Interviewer: A phenylalanine sits on a loop of our target, bacterial DNA primase, a few residues before a run of three glycines. Here are the sequences.

Target: MTQVDFKSIKRAALHQAVALLNRWLPGGKLHGKEYVVRNPKRLDRQPGSFKINTSTGKWGDFAINQGGGDLISLRAYLDGVGQMEAAQRIAAELSISSPSAANARRNQRRKKD

Starting minibinder: PLTAEEKARVVDEIIPLRQQYSAYDVRPPQSPEERREIERLARENRRKMAAIYRENGLTAEDLENNGMDDEDVEWIVRNA

Predicted starting complex, target first:
């Protein structure tokens, strides 16, 4: 299935950035446009080095020189998967939040069978 | 020519190079020394990304289809 559109998924995720981040990275705090939270991929005893800009989707952990340019790359980092798989996971998550999008994707999968 | 799977693997080699300097897109450098270091790293890694792109015969579409941002694609293509 090649209907994954990275640009559309990036945009949709960004429109719901705070809701997604609260689910993906519970316990964070929003300081202006920055979501600041402990990095679950390491022993992070000093919160403040792992930040996500909710206006752009850019994220970074400057304690380990790691980051990415969008929420798809963040999902990929958190799950340890490639960009395509991460995009698919976000699309599925957003489809559950949007009945019209969920119905369209479900219908395509059924027809493909 | 490379298969779609091989192209995806090559793009997955490029993305970490971009990610090494992405953190400072979120928090600006806190000193002139830190700024010089991140600018040096960014310049070095951008050159490596362009080299991998060129050496593997990739296209802009290959980068886009594997999740690279438009700004990065544009830079790589222009400088490859």
């Amino acid at each position: 299935m090649t209907q994954v559109d990275f640009k559309s998924i990036k945009r949709a995720a960004l429109h719901q950035a705070v809701a997604l981040l609260n689910r993906w990275l519970p316990g964070g705090k929003l300081h202006g446009k920055e979501y600041v939270v402990r990095n679950p991929k390491r022993l992070d005893r000093q919160p403040g080095s792992f930040k996500i800009n909710t206006s752009t989707g850019k994220w970074g952990d400057f304690a380990i020189n790691q980051g990415g340019g969008d929420l798809i790359s963040l999902r990929a980092y958190l799950d340890g998967v490639g960009q395509m798989e991460a995009a698919q996971r976000i699309a599925a998550e957003l489809s559950i939040s949007s009945p019209s999008a969920a119905n369209a994707r479900r219908n395509q999968r059924r027809k493909k069978d | 020519p490379l298969t779609a799977e091989e192209k995806a693997r090559v793009v997955d080699e490029i993305i970490p190079l971009r990610q090494q300097y992405s953190a400072y897109d979120v928090r600006p450098p806190q000193s002139p020394e830190e700024r010089r270091e991140i600018e040096r790293l960014a310049r070095e890694n951008r050159r490596k990304m362009a080299a991998i792109y060129r050496e593997n015969g990739l296209t802009a579409e290959d980068l886009e289809n594997n999740g690279m941002d438009d700004e990065d694609v544009e830079w790589i293509v222009r400088n490859a």

How do they meet?

Designer: The binder's first helix lies across the target's Phe62, Gly67 and Gly68, and reaches its Trp59 and Gln83. All the structures and outcomes we discuss are computed, and none is measured.

Interviewer: Take the binder swap Q19L. Gln19 rests on target Gly67, and their backbones share a hydrogen bond.

Designer: That is predicted to be very harmful, and the mutant has no reliable pose. Leucine keeps the same backbone atoms, so its branched, nonpolar side chain may fit poorly here.

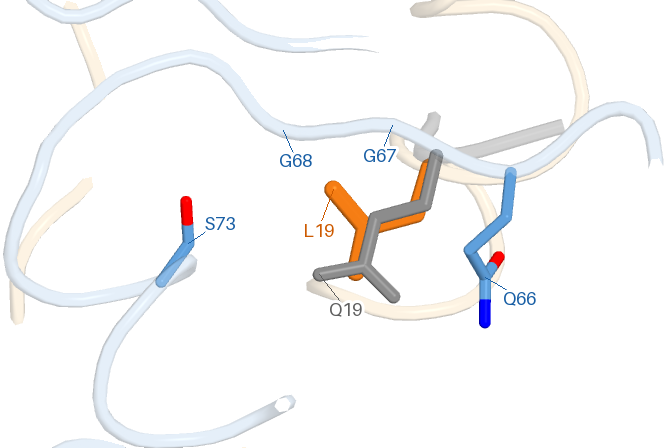
Q19L near target Gln66, Gly67 and Gly68, with the old side chain gray, the new one orange and target residues blue. In every panel, a dashed line is a polar contact in that particular model; only those that persist from model to model count as bonds in the text.

Interviewer: What about D25T? Asp25 only grazes target Lys58.

Designer: The modelled interaction hardly changes. Threonine settles against Lys58, while binder Ala23 picks up target Asn65 and binder Val26 picks up target Glu34. Extra contacts bring no evident gain, so we keep aspartate.

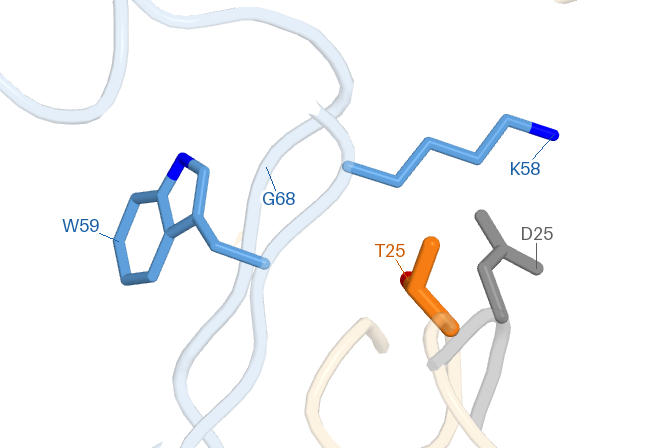
D25T with target Lys58, Trp59 and Gly68.

Interviewer: Asp12, in the first helix, brushes target Gln83. How does D12G fare?

Designer: It is expected to be a weaker binder, and its placement is uncertain. Glycine removes a polar side chain and may loosen the helix.

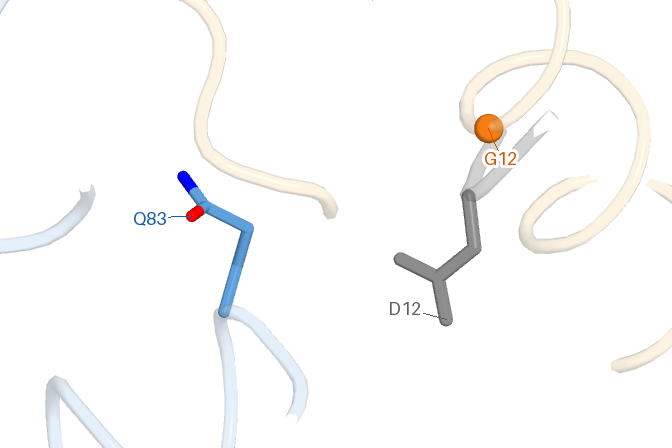
D12G beside target Gln83.

Interviewer: The binder's Asn65, in its third helix, lightly touches target Phe6 and Met84. And N65L?

Designer: It is predicted to be harmless, without helping. Leucine only skims Phe6, probably too little contact for its hydrophobicity to matter.

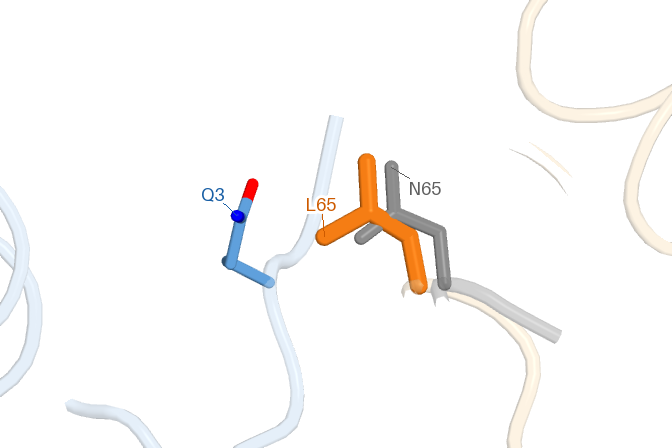
N65L with target Gln3.

Interviewer: G67A changes a binder loop glycine that skirts target Phe6, Lys10, Asp70 and Gln83.

Designer: The modelled interaction gets weaker, with no dependable pose. The loop may need a backbone shape that favors glycine, or lack room for a methyl group.

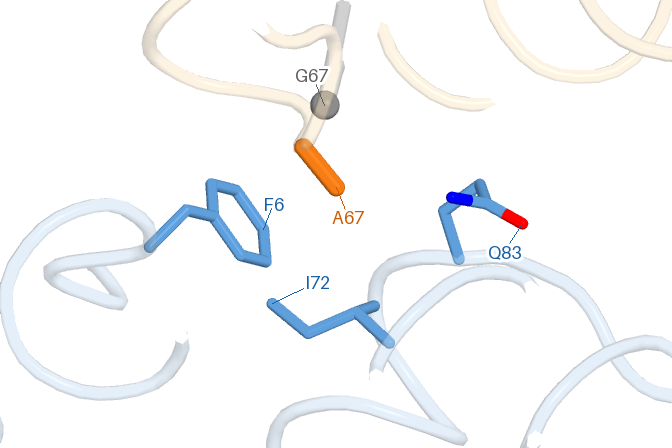
G67A with target Phe6, Ile72 and Gln83.

Interviewer: What does E71H do? Glu71, in the fourth helix, has no lasting target contact.

Designer: Predicted binding stays about level. Histidine finds no steady partner either, which likely explains the indifference.

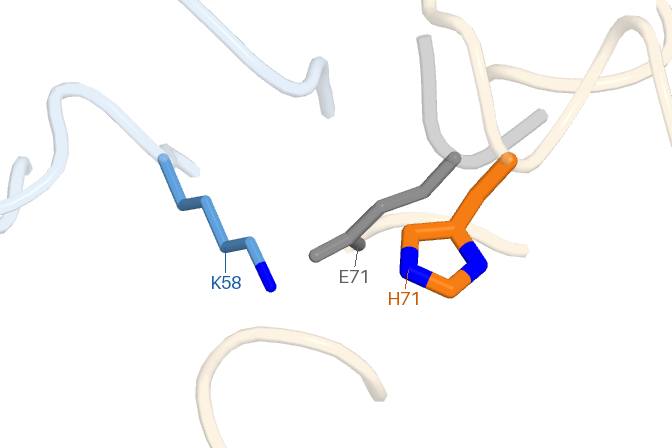
E71H with target Lys58.

Interviewer: Ser22 lies against target Gly67 and Gly68. What happens with S22L?

Designer: That swap is predicted to impair binding. Leucine touches the same glycines, but they present bare backbone, so its bulk may hold the helix away.

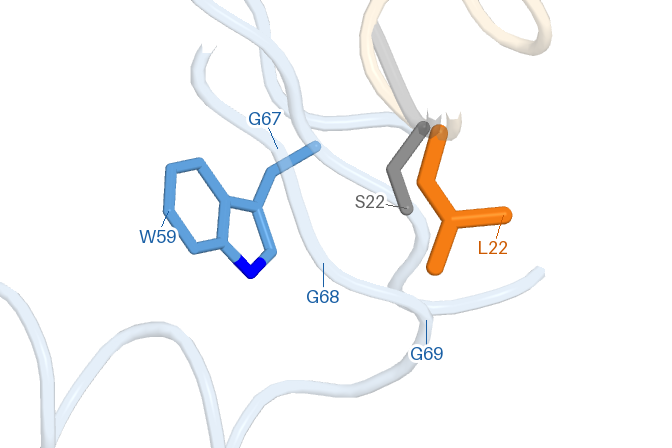
S22L facing target Trp59, Gly67, Gly68 and Gly69.

Interviewer: Its neighbor Ala23 sits on target Gly60 and Phe62. How about A23H?

Designer: This mutant is expected to be a stronger binder, and becomes the best design so far. Histidine keeps both contacts, reaches target Asn65 and Gln66, and hydrogen-bonds to that asparagine. Its polar ring seems to fill space that alanine leaves empty.

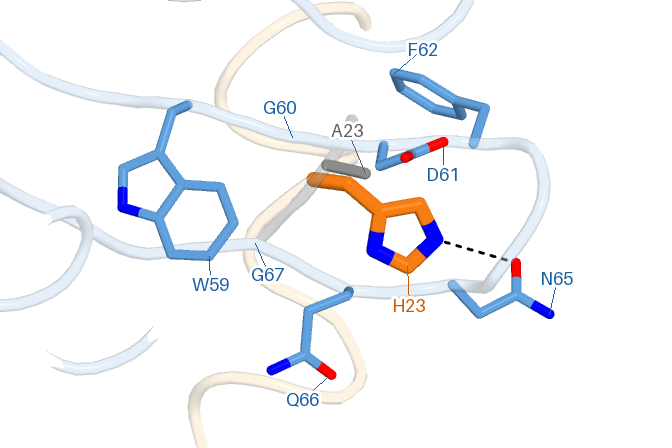
A23H among target Gly60, Phe62, Asn65 and Gln66.

Interviewer: With His23 in place, consider R27N. Arg27, in the loop after the first helix, leans on target Phe62.

Designer: The modelled interaction gets weaker. Asparagine still meets Phe62, but probably cannot match arginine's long, positively charged side chain against an aromatic ring.

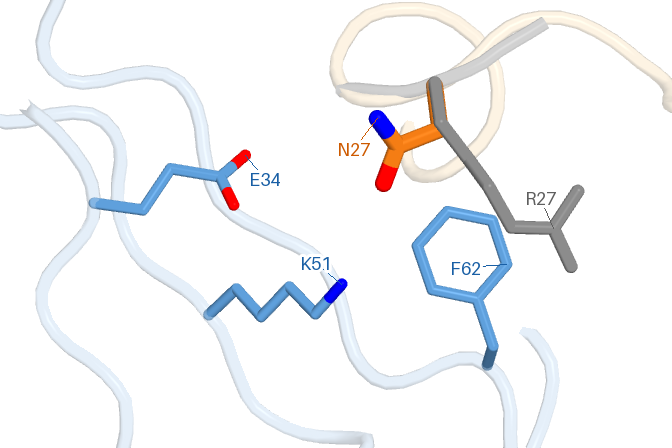
R27N with target Glu34, Lys51 and Phe62.

Interviewer: Back to Ser22, on those two target glycines. What about S22A?

Designer: It is predicted to be helpful, and joins His23 in the best design so far. The contacts are unchanged. Alanine favors helices and has no hydroxyl to bury, and the leucine result also suggests a tight space.

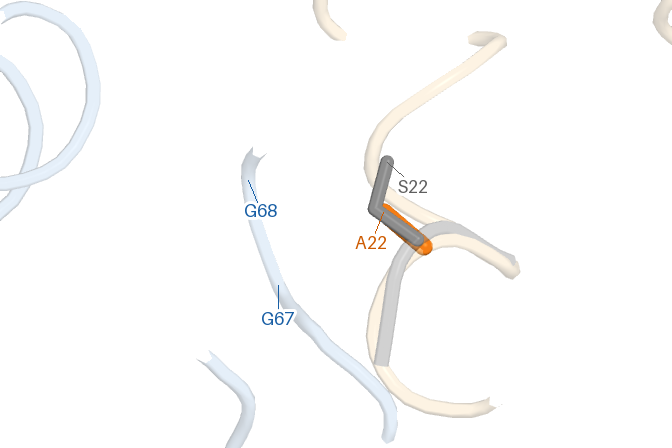
S22A against target Gly67 and Gly68.

Interviewer: V77A trims a fourth-helix valine that has no steady contact with the target.

Designer: We expect a weaker binder. Alanine makes no steady contact either, so the interface doesn't explain it. Valine may support the binder's own fold.

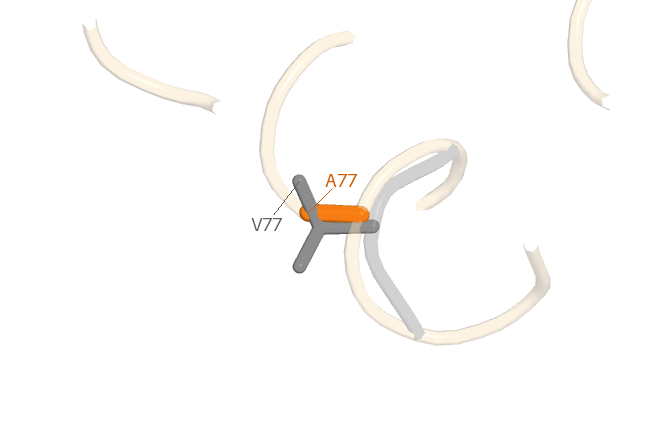
V77A, with no target residue near enough to draw.

Interviewer: The binder's Asp70 forms a salt bridge with target Lys7. What follows from D70L?

Designer: The swap is predicted to be harmless, though no better, so aspartate stays. Leucine loses the bridge and gains no stable contact. Perhaps water competes for those charges, making the pair worth little.

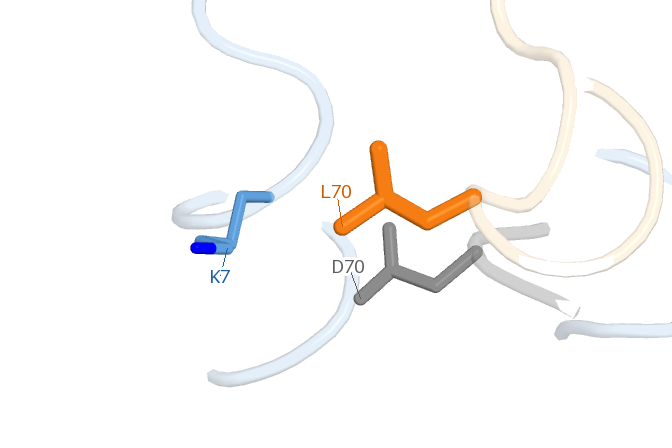
D70L with target Lys7.

Interviewer: Val26 now nestles against target Lys58 and Trp59. And V26A?

Designer: The modelled interaction gets much weaker. Alanine loses steady contact with the target, and binder Ala22 comes off target Gly68. Valine's branched, nonpolar side chain apparently helps seat this end of the helix.

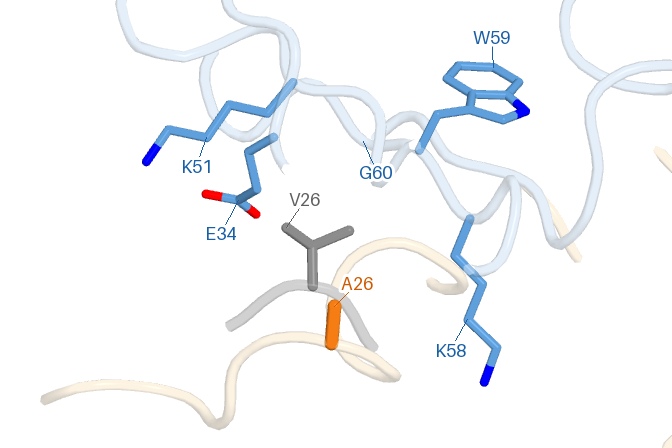
V26A with target Lys51, Lys58 and Trp59.

Interviewer: In the best design so far, Asp12 touches target Gly82 and hydrogen-bonds to the backbone of target Gln83. What about D12W?

Designer: It is predicted to impair binding severely. Tryptophan rests on Gln83, but the hydrogen bond and the Gly82 contact disappear. Taken with the glycine mutant, this suggests a need for a compact hydrogen-bond acceptor.

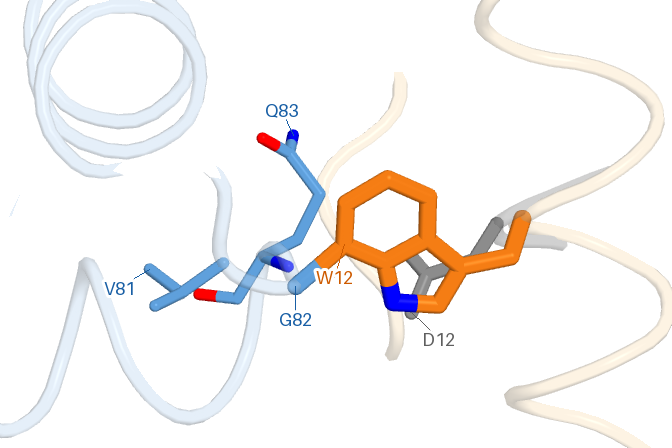
D12W beside target Val81, Gly82 and Gln83.

Interviewer: R27Y puts an aromatic ring where Arg27 meets target Phe62.

Designer: That mutant is expected to be a far weaker binder. Tyrosine touches target Ser49, Lys51 and Phe62, and hydrogen-bonds to the backbone of target Gly48 and Ser49. These contacts don't explain the loss, though both replacements at this position give up arginine's positive charge.

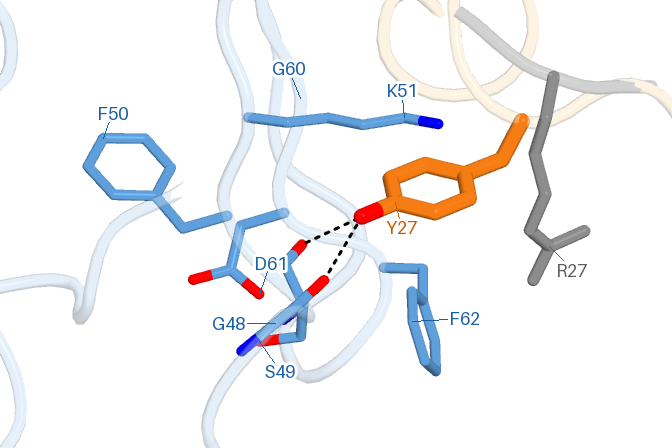
R27Y with target Gly48, Ser49, Lys51 and Phe62.

Interviewer: How does D25W go, given Asp25's faint contact with target Lys58?

Designer: It is predicted to be harmful. Tryptophan spreads over target Lys58, Gly68 and Gly69, but binder His23 loses target Gln66, and binder Tyr24 loses target Phe62. Since threonine is tolerated, the large ring probably nudges the helix out of place.

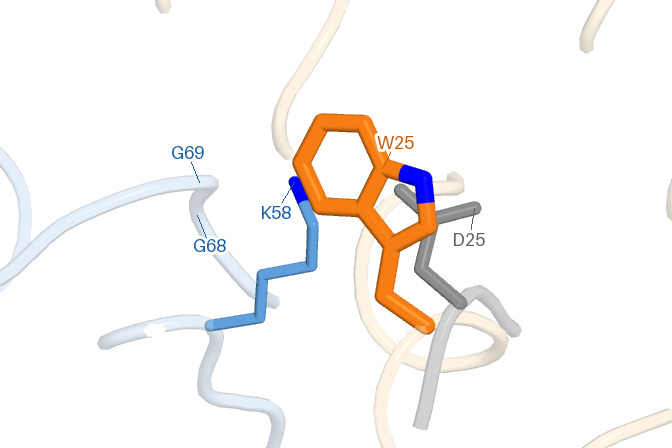
D25W with target Lys58, Gly68 and Gly69.

Interviewer: Asp69, in a binder loop, just reaches target Lys10. What about D69Q?

Designer: It is predicted to improve binding, so we keep it. Glutamine lies against target Gly69 and hydrogen-bonds to target Asp70. Its longer, neutral side chain can donate a hydrogen bond where aspartate would likely be repelled.

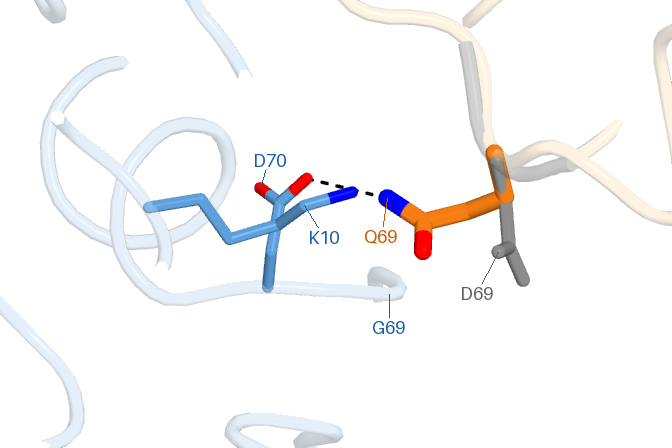
D69Q with target Lys10, Gly69 and Asp70.

Interviewer: Which design comes out best overall?

Designer: The one carrying S22A+A23H+D69Q. It is expected to be a much stronger binder than the starting design, and its interface is modelled with confidence.

Its sequence is: PLTAEEKARVVDEIIPLRQQYAHYDVRPPQSPEERREIERLARENRRKMAAIYRENGLTAEDLENNGMQDEDVEWIVRNA

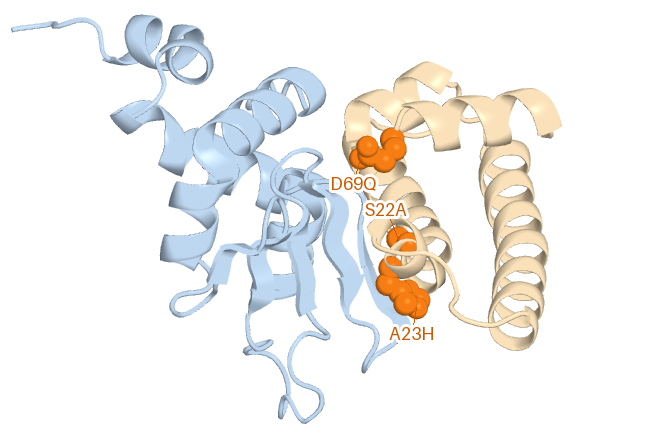
The final complex, with the target pale blue, the binder pale orange and the side chains that differ from the start as orange spheres.

Interviewer: So what does this target want from a binder?

Designer: The predictions favor a helix fitted closely over the target's glycine run, with binder Gln19 at Gly67 and a small Ala22 over Gly67 and Gly68. They favor binder His23, a polar ring, between target Phe62 and Asn65, a nonpolar Val26 against target Lys58 and Trp59, and a long, positive Arg27 on target Phe62. Binder Ile15 and Tyr24 also touch the target, but no swap probes them.

At the edges, they favor a hydrogen-bond acceptor at binder position 12 for the target's Gln83 backbone, and a neutral donor at binder position 69 for target Asp70. The salt bridge to target Lys7 looks dispensable. On the binder, they argue against leucine at 19 or 22, bulky aromatics at 12, 25 or 27, enlarging Gly67, and shrinking Asp12, Val26, Arg27 or Val77.